Researcher: The target is a cupin domain-containing protein from a Flavobacteriales bacterium: MRVALIPAFSLLLLAACKPMGPIDHLPTDRPLVTHWSNMRTVDAGDGELVHQMRGHEHGLDDLSLVMTETRPGGGPALHWHVSDETHIVQKGRVTYIIADSVFTVEGPVVVNVPARVPHTFINAGDSLLDLIAVFSRDDFGGYHPLGPNPLLHDP

The starting design is a 67-residue minibinder: MPNADDYKVTVTRVEDPSQIDKETLSDEDLAELIRLLNDPDEELFKMVVRDKDGKVLLTAYFPRKKR

Folding the sequences together gives this model.
């Protein structure tokens, strides 16, 4: 009895249904784990300390992130990036300017800043703000400052 | 702490140079805004942040690509 289990249609199914082979190479020459103490740390001024993980330096093609520590009443300059920027605030109170919107949120919350949209914020709480920002590019999408944070000096 | 209700923010399209507040700009920044205003692939926007009394806290300009 001939094995006639692979007519032309079955041959396409066999090719499409073959288990994936072993991954030919993993990007194991780059660290998979980055402790935030080994990130590039920048004192951004105005009470903000920024721990940077630039994606292309850490084996990523499509994103970067920062982990920030922001003192009460502190925050970054008004700026934009060519990437999307998503903020994760697990705890704390944050006042934002994003385009023509001004609002205050309390965590746990996610705040999305679309690409090229001017934004800033302040820590509107009474304790240190730990914020994670994720960028849709492996280089943060640049940095385009527009001026001082208008929220910093209005008691 | 500053409250969001203490601020008003507007974003408007800049269509000609008379809408640019030149007094706060370097010559280089002004030249770039004029270049953007004349670029057929870009739009220029003016962002103004005011306090609740209407006092201007910040004026800024930014480009967007035309869709």
């Amino acid at each position: 009895m001939r094995v006639a289990l692979i007519p032309a249609f079955s041959l396409l199914l066999l090719a499409a249904c073959k288990p994936m082979g072993p991954i030919d190479h993993l990007p194991t020459d780059r660290p998979l784990v980055t402790h935030w103490s080994n990130m590039r740390t920048v004192d951004a001024g105005d009470g903000e300390l920024v721990h940077q993980m630039r994606g292309h330096e850490h084996g990523l093609d499509d994103l970067s992130l920062v982990m920030t520590e922001t003192r009460p009443g502190g925050g970054p300059a008004l700026h934009w990036h060519v990437s999307d920027e998503t903020h994760i605030v697990q705890k704390g109170r944050v006042t934002y300017i994003i385009a023509d919107s001004v609002f205050t949120v309390e965590g746990p919350v996610v705040v999305n800043v679309p690409a090229r949209v001017p934004h800033t914020f302040i820590n509107a709480g009474d304790s240190l703000l730990d914020l994670i920002a994720v960028f849709s590019r492996d280089d943060f999408g640049g940095y385009h400052p527009l001026g001082p944070n208008p929220l910093l000096h209005d008691p | 702490m500053p409250n969001a209700d203490d601020y008003k923010v507007t974003v408007t399209r800049v269509e000609d140079p008379s809408q640019i507040d030149k007094e706060t700009l370097s010559d280089e920044d002004l030249a770039e805004l004029i270049r953007l205003l004349n670029d057929p692939d870009e739009e220029l926007f003016k962002m103004v942040v005011r306090d609740k009394d209407g006092k201007v806290l910040l004026t800024a300009y930014f480009p967007r690509k035309k869709r």

Where do they meet?

Modeller: The structures and binding outcomes here all come from computational prediction, not measurement. The binder lays three strands against a largely nonpolar surface. Its first strand meets target I97, A99, D100, V102 and L151, while the other two cover a patch including target L78, W80, P118, L146 and P150. Its N-terminal loop reaches target F103, I122 and A124.

Researcher: I need a binder at least as good as the start, our first working design. Does A4R/Y7F/V49I clear that bar?

Modeller: No, it is predicted to fall short. Originally, loop residue A4 touches target V102 and F103, first-strand Y7 meets target L151, and second-strand V49 meets target I97 and P150. The variant has no reliable placement, so blame cannot be assigned.

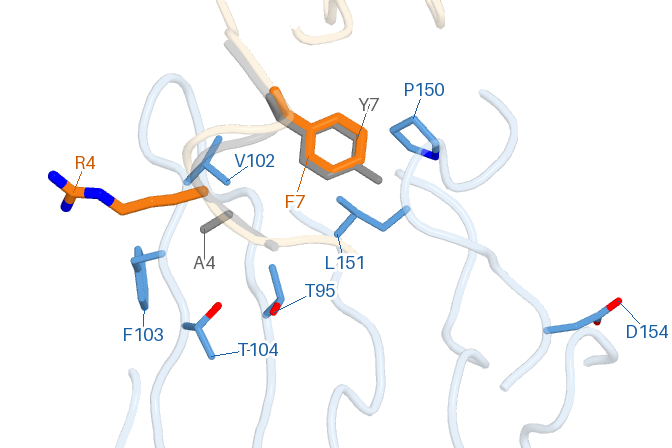
Y7F and A4R near target V102, F103 and L151, with old side chains gray, new ones orange and target residues blue. Each close-up shows one of several predicted models, with close polar atoms joined by dashes; a bond that most other predictions lack is treated as absent in the text.

Researcher: Is L58A better, worse or the same as the working design?

Modeller: Worse, by prediction. In the third strand, L58 rests against target L78 and G147. Alanine touches target P150 instead, and binder M47 picks up target A99. A methyl group probably cannot fill the space that leucine occupies.

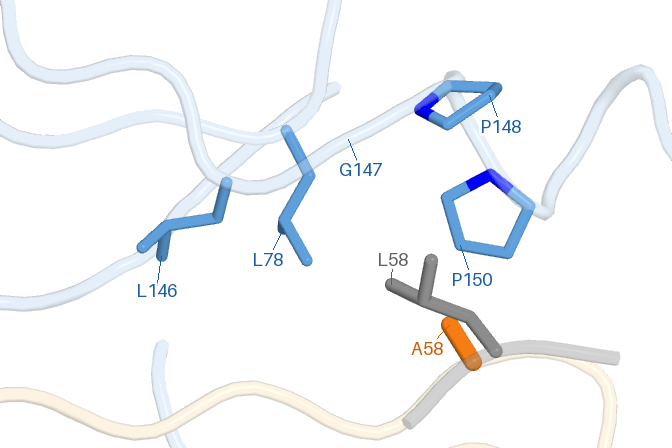
L58A beside target L78, G147 and P150.

Researcher: Does M1N/A60Y reduce binding?

Modeller: Yes, predicted binding falls sharply. The binder's terminal M1 lies against target P72 and A124, and third-strand A60 against target L146. Tyrosine may be too large for alanine's place, but the variant's position is uncertain and the changes cannot be separated.

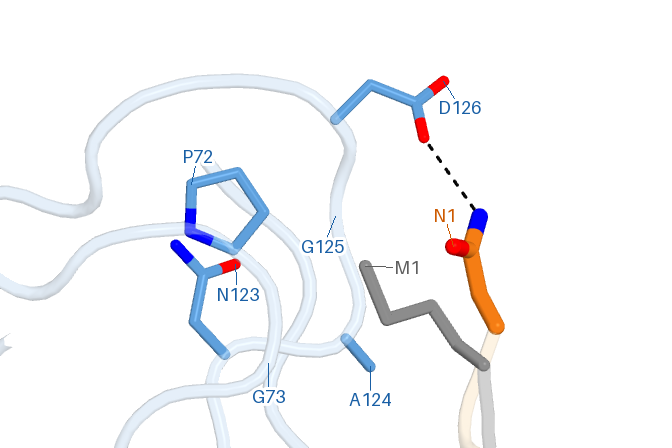
M1N near target P72, G73 and A124.

Researcher: Which way does binding move with Y7W/V11W/F62L?

Modeller: Steeply downward in the prediction. Beforehand, Y7 meets target L151, first-strand V11 meets target A99 and D100, and third-strand F62 meets target P118 and L146. No dependable complex emerges afterward. Two tryptophans might crowd the first strand, while leucine gives up an aromatic face.

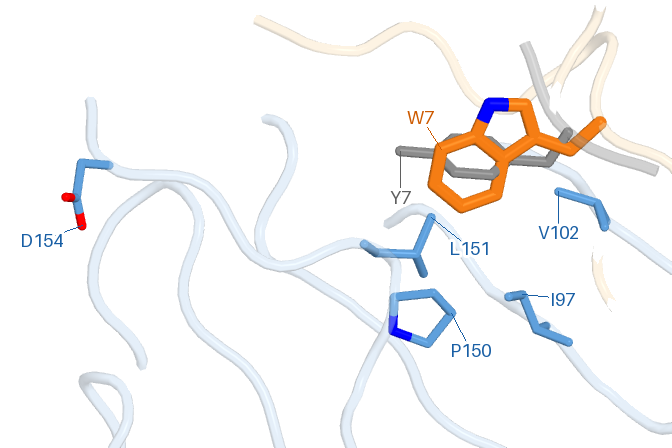
Y7W near target V102, P150 and L151.

Researcher: Is binding lost with M1G/L58A?

Modeller: Yes, modelled binding declines. Glycine loses target P72 and only grazes A124, while A58 again trades target L78 and G147 for P150. Binder A60 also leaves target L146. A new backbone hydrogen bond from A4 to target T104, and M47 reaching target A99, apparently do not compensate.

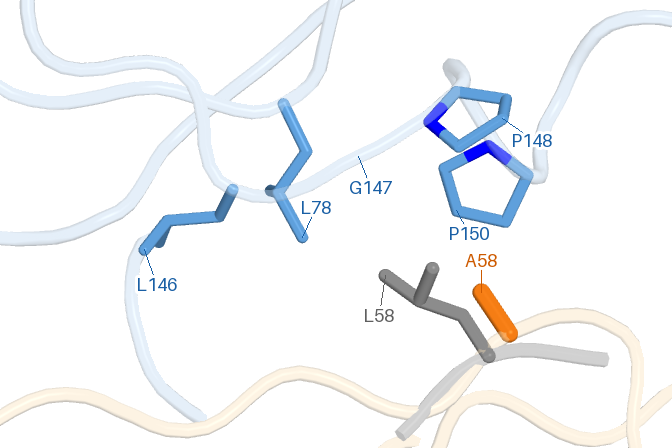
L58A with target L78, L146 and P150.

Researcher: Does V11I at least match the working design?

Modeller: Yes, it is predicted to surpass it, and V11I is carried forward. Isoleucine keeps valine's contacts with the target loop at A99 and D100, and binder K65 now touches target R116. Both side chains are beta-branched, which suits a strand, and the extra carbon plausibly gives a closer fit.

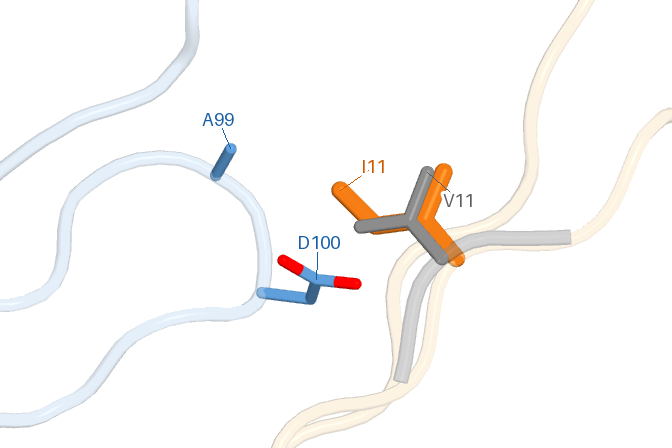
V11I beside target A99 and D100.

Researcher: How does E43I compare: better, worse or the same?

Modeller: About the same in the prediction, so it is not kept. Neither glutamate nor isoleucine at this second-strand position makes lasting contact with the target, so the added nonpolar surface presumably has no partner.

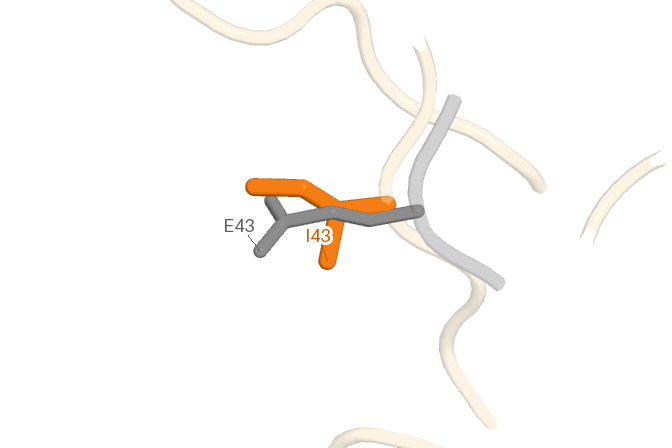
E43I, with no target residue close enough to draw.

Researcher: Does A4Q/I11W/V49W weaken binding?

Modeller: Yes, it is expected to weaken it greatly. In the working design, A4 sits against target V102 and F103, I11 against target A99 and D100, and V49 against target I97 and P150. Every replacement is larger, suggesting crowding, though there is no trustworthy arrangement to confirm it.

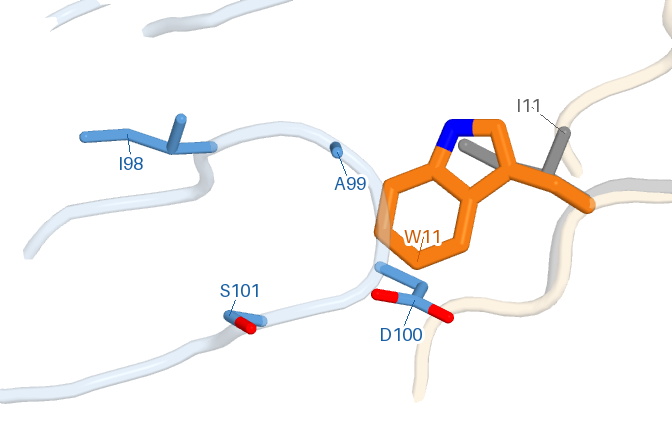
I11W, with the variant laid onto the earlier design's pose, near target A99 and D100.

Researcher: In which direction, if any, does P2I/I11L/L58F take binding?

Modeller: Far downward, by prediction. In the loop, I2 keeps proline's contact with target I122 and adds T95. L11 still meets target A99 and D100, and F58 adds target L146 to L78, G147 and P150. Binder M1 loses target P72 and G73, but the contacts hardly explain so large a decline.

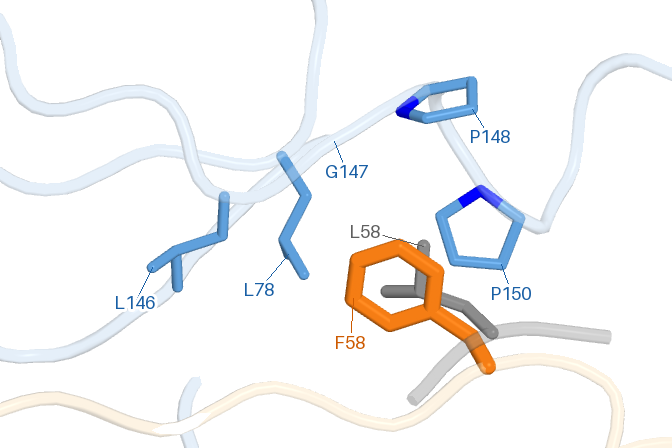
L58F among target L78, L146, G147 and P150.

Researcher: Does R64Q/K66R cost any binding?

Modeller: No, predicted binding improves, and both changes join the working design. Third-strand R64 has no steady partner, whereas glutamine hydrogen-bonds to the backbone of target R116. Loop position 66 stays unengaged either way. The bond and the reduced positive charge near that target arginine may help, though neither change is tested alone.

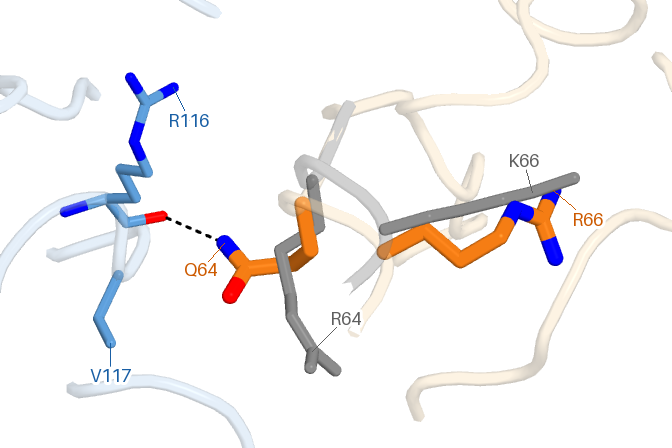
R64Q and K66R near target R116 and V117.

Researcher: Is R13E/K65P/R67Q at least as good as that design?

Modeller: Yes, it is computed to be better, and all three are kept. Third-strand K65 touches target R116, bringing two positive charges together. Proline keeps the contact without the charge. Binder positions 13 and 67 have no stable contact before or after, and L58 loses target G147. Relief of repulsion is a plausible reason, but the gain belongs to the set.

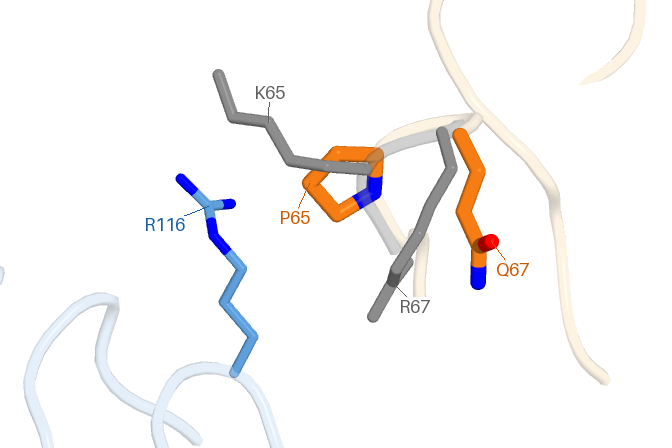
K65P and R67Q with target R116.

Researcher: Is V9E/V49Y/P65Q better, worse or the same?

Modeller: Far worse, as modelled. First-strand V9 lies against target I97, D100 and V102, V49 against target I97 and P150, and P65 against target R116. The variant cannot be placed with confidence. Glutamate would put a negative charge beside an aspartate and nonpolar residues, and tyrosine may not fit.

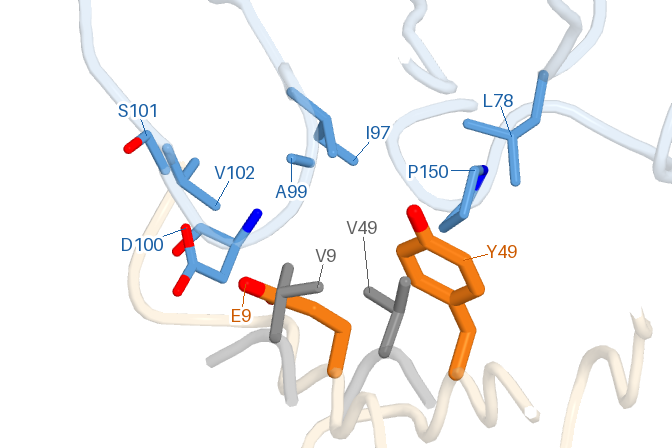
V9E and V49Y near target I97, D100, V102 and P150.

Researcher: Does Y7N/I11V reduce binding?

Modeller: Yes, a reduction is predicted. Y7 covers target V102 and L151, which asparagine merely brushes. Valine keeps target D100 but loses A99, and binder A4 comes away from target V102 and F103. Undoing the helpful isoleucine probably contributes, and losing the ring may too.

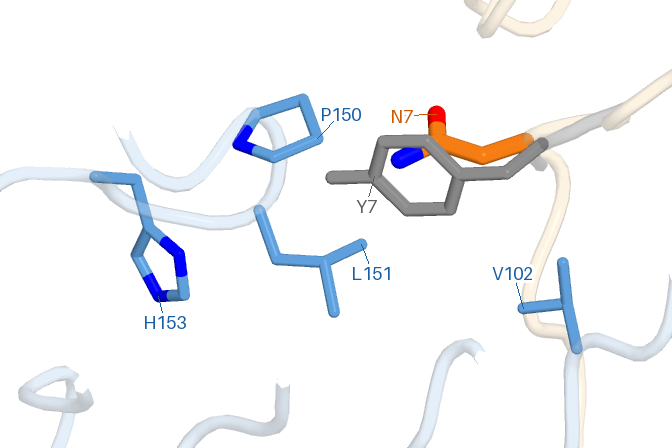
Y7N beside target V102 and L151.

Researcher: Does P2A/K55N shift binding in either direction?

Modeller: No clear shift is predicted, and the working design stays. P2 touches target H153, whereas alanine meets target I122 and makes a backbone hydrogen bond to target T95. Binder Y7 gains a hydrogen bond to the backbone of target H153, and loop position 55 remains unengaged. The N-terminal loop seems to have comparable alternative arrangements.

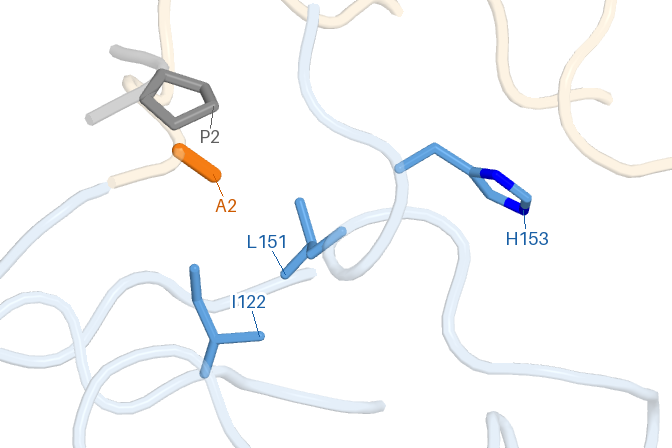
P2A near target I122, L151 and H153.

Researcher: Is binding lost with V9E/I11H/A60M?

Modeller: Yes, the predicted loss is large. V9 and I11 normally cover target I97, A99, D100 and V102, while A60 just skims target L78 and L146. The new contacts cannot be read reliably. Both variants containing V9E fare very badly, consistent with repulsion from target D100, but each carries other changes.

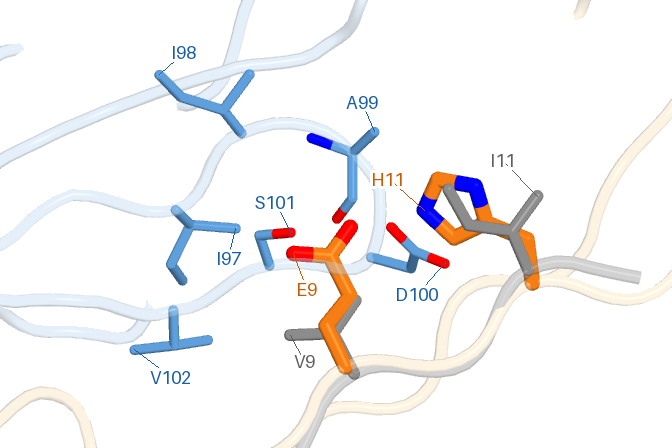
V9E and I11H near target I97, A99, D100 and V102.

Researcher: Does M1G alone meet the working design's standard?

Modeller: Yes, it roughly matches it in the prediction, though it is not adopted. Methionine contacts target G73 and A124, while glycine scarcely reaches A124. That packing appears dispensable, which points to L58A as the likelier problem in the earlier pair.

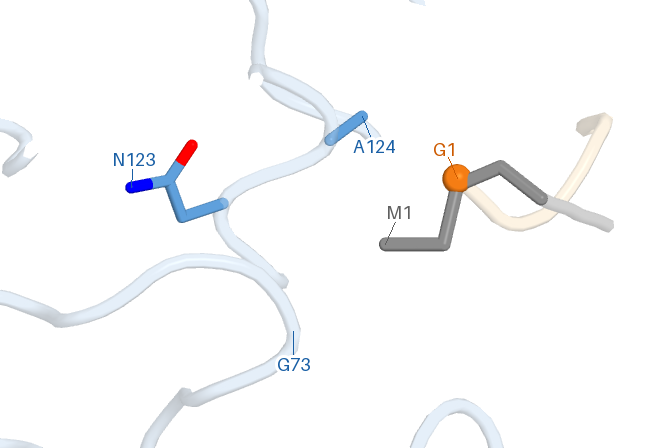
M1G near target G73, N123 and A124.

Researcher: Is F62Y an improvement, a setback or neither?

Modeller: Neither: expected binding is about the same, and F62 stays. Both rings lie against target P118 and L146, so the added hydroxyl seems tolerated without contributing much.

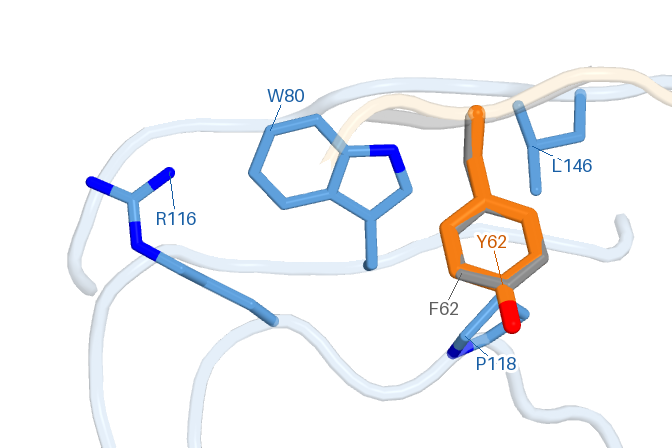
F62Y beside target W80, P118 and L146.

Researcher: Does A4L/Q64R lower binding?

Modeller: Yes, computed binding drops. Leucine keeps alanine's contact with target F103 but loses V102, as does binder V9. Arginine hydrogen-bonds to the target backbone at A115 as well as R116, glutamine's partner, yet restores a positive charge there. Either bulk at position 4 or that charge could be responsible.

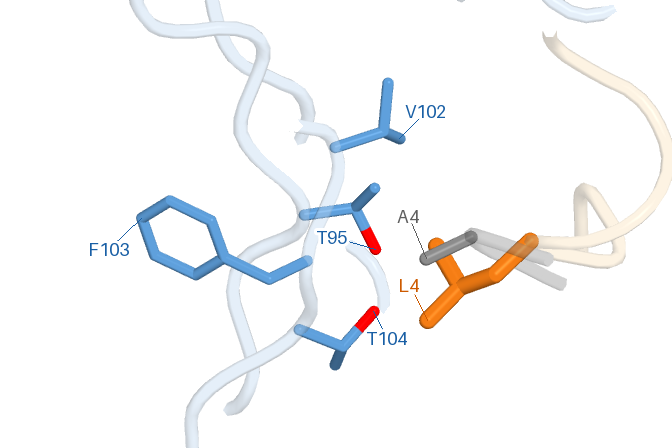
A4L near target V102, F103 and T104.

Researcher: Which design is best overall?

Modeller: The one carrying V11I/R13E/R64Q/K65P/K66R/R67Q, which has a confidently modelled interface and is predicted to bind far better than the start: MPNADDYKVTITEVEDPSQIDKETLSDEDLAELIRLLNDPDEELFKMVVRDKDGKVLLTAYFPQPRQ

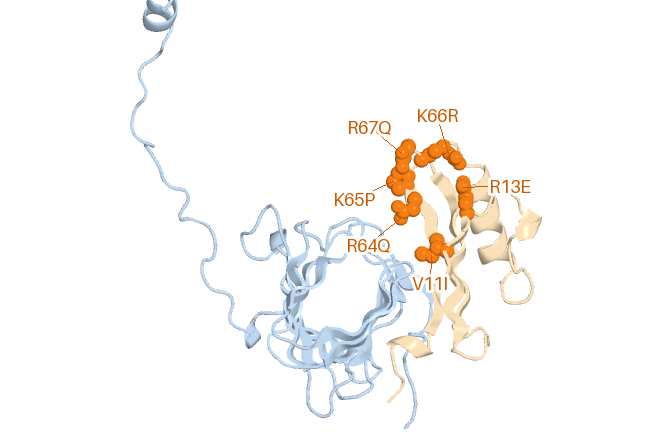
The whole final complex, with the target pale blue, the binder pale orange and side chains that differ from the start as orange spheres.

Researcher: What does this target want from a binder?

Modeller: The predictions favor a nonpolar sheet face with closely fitted side chains. Binder V9 and I11 cover target I97, A99, D100 and V102, with isoleucine preferred to valine at 11. Binder M47, V49 and L58 cover target L78, I97, P118 and P150, and alanine at 58 seems too small. Position 62 accepts phenylalanine or tyrosine against target P118 and L146, while P63 meets target W80. A small residue at 4 and tyrosine at 7 look worth keeping, on evidence from combined changes.

Near target R116, the predictions favor neutral residues: glutamine at 64 to bond with its backbone, and proline at 65 to rest against it. Binder positions 1, 2, 43 and 55 tolerate the changes tried. Combined changes argue against positive charge beside target R116, negative charge at binder position 9, and bulky replacements at 4, 11, 49 and 60.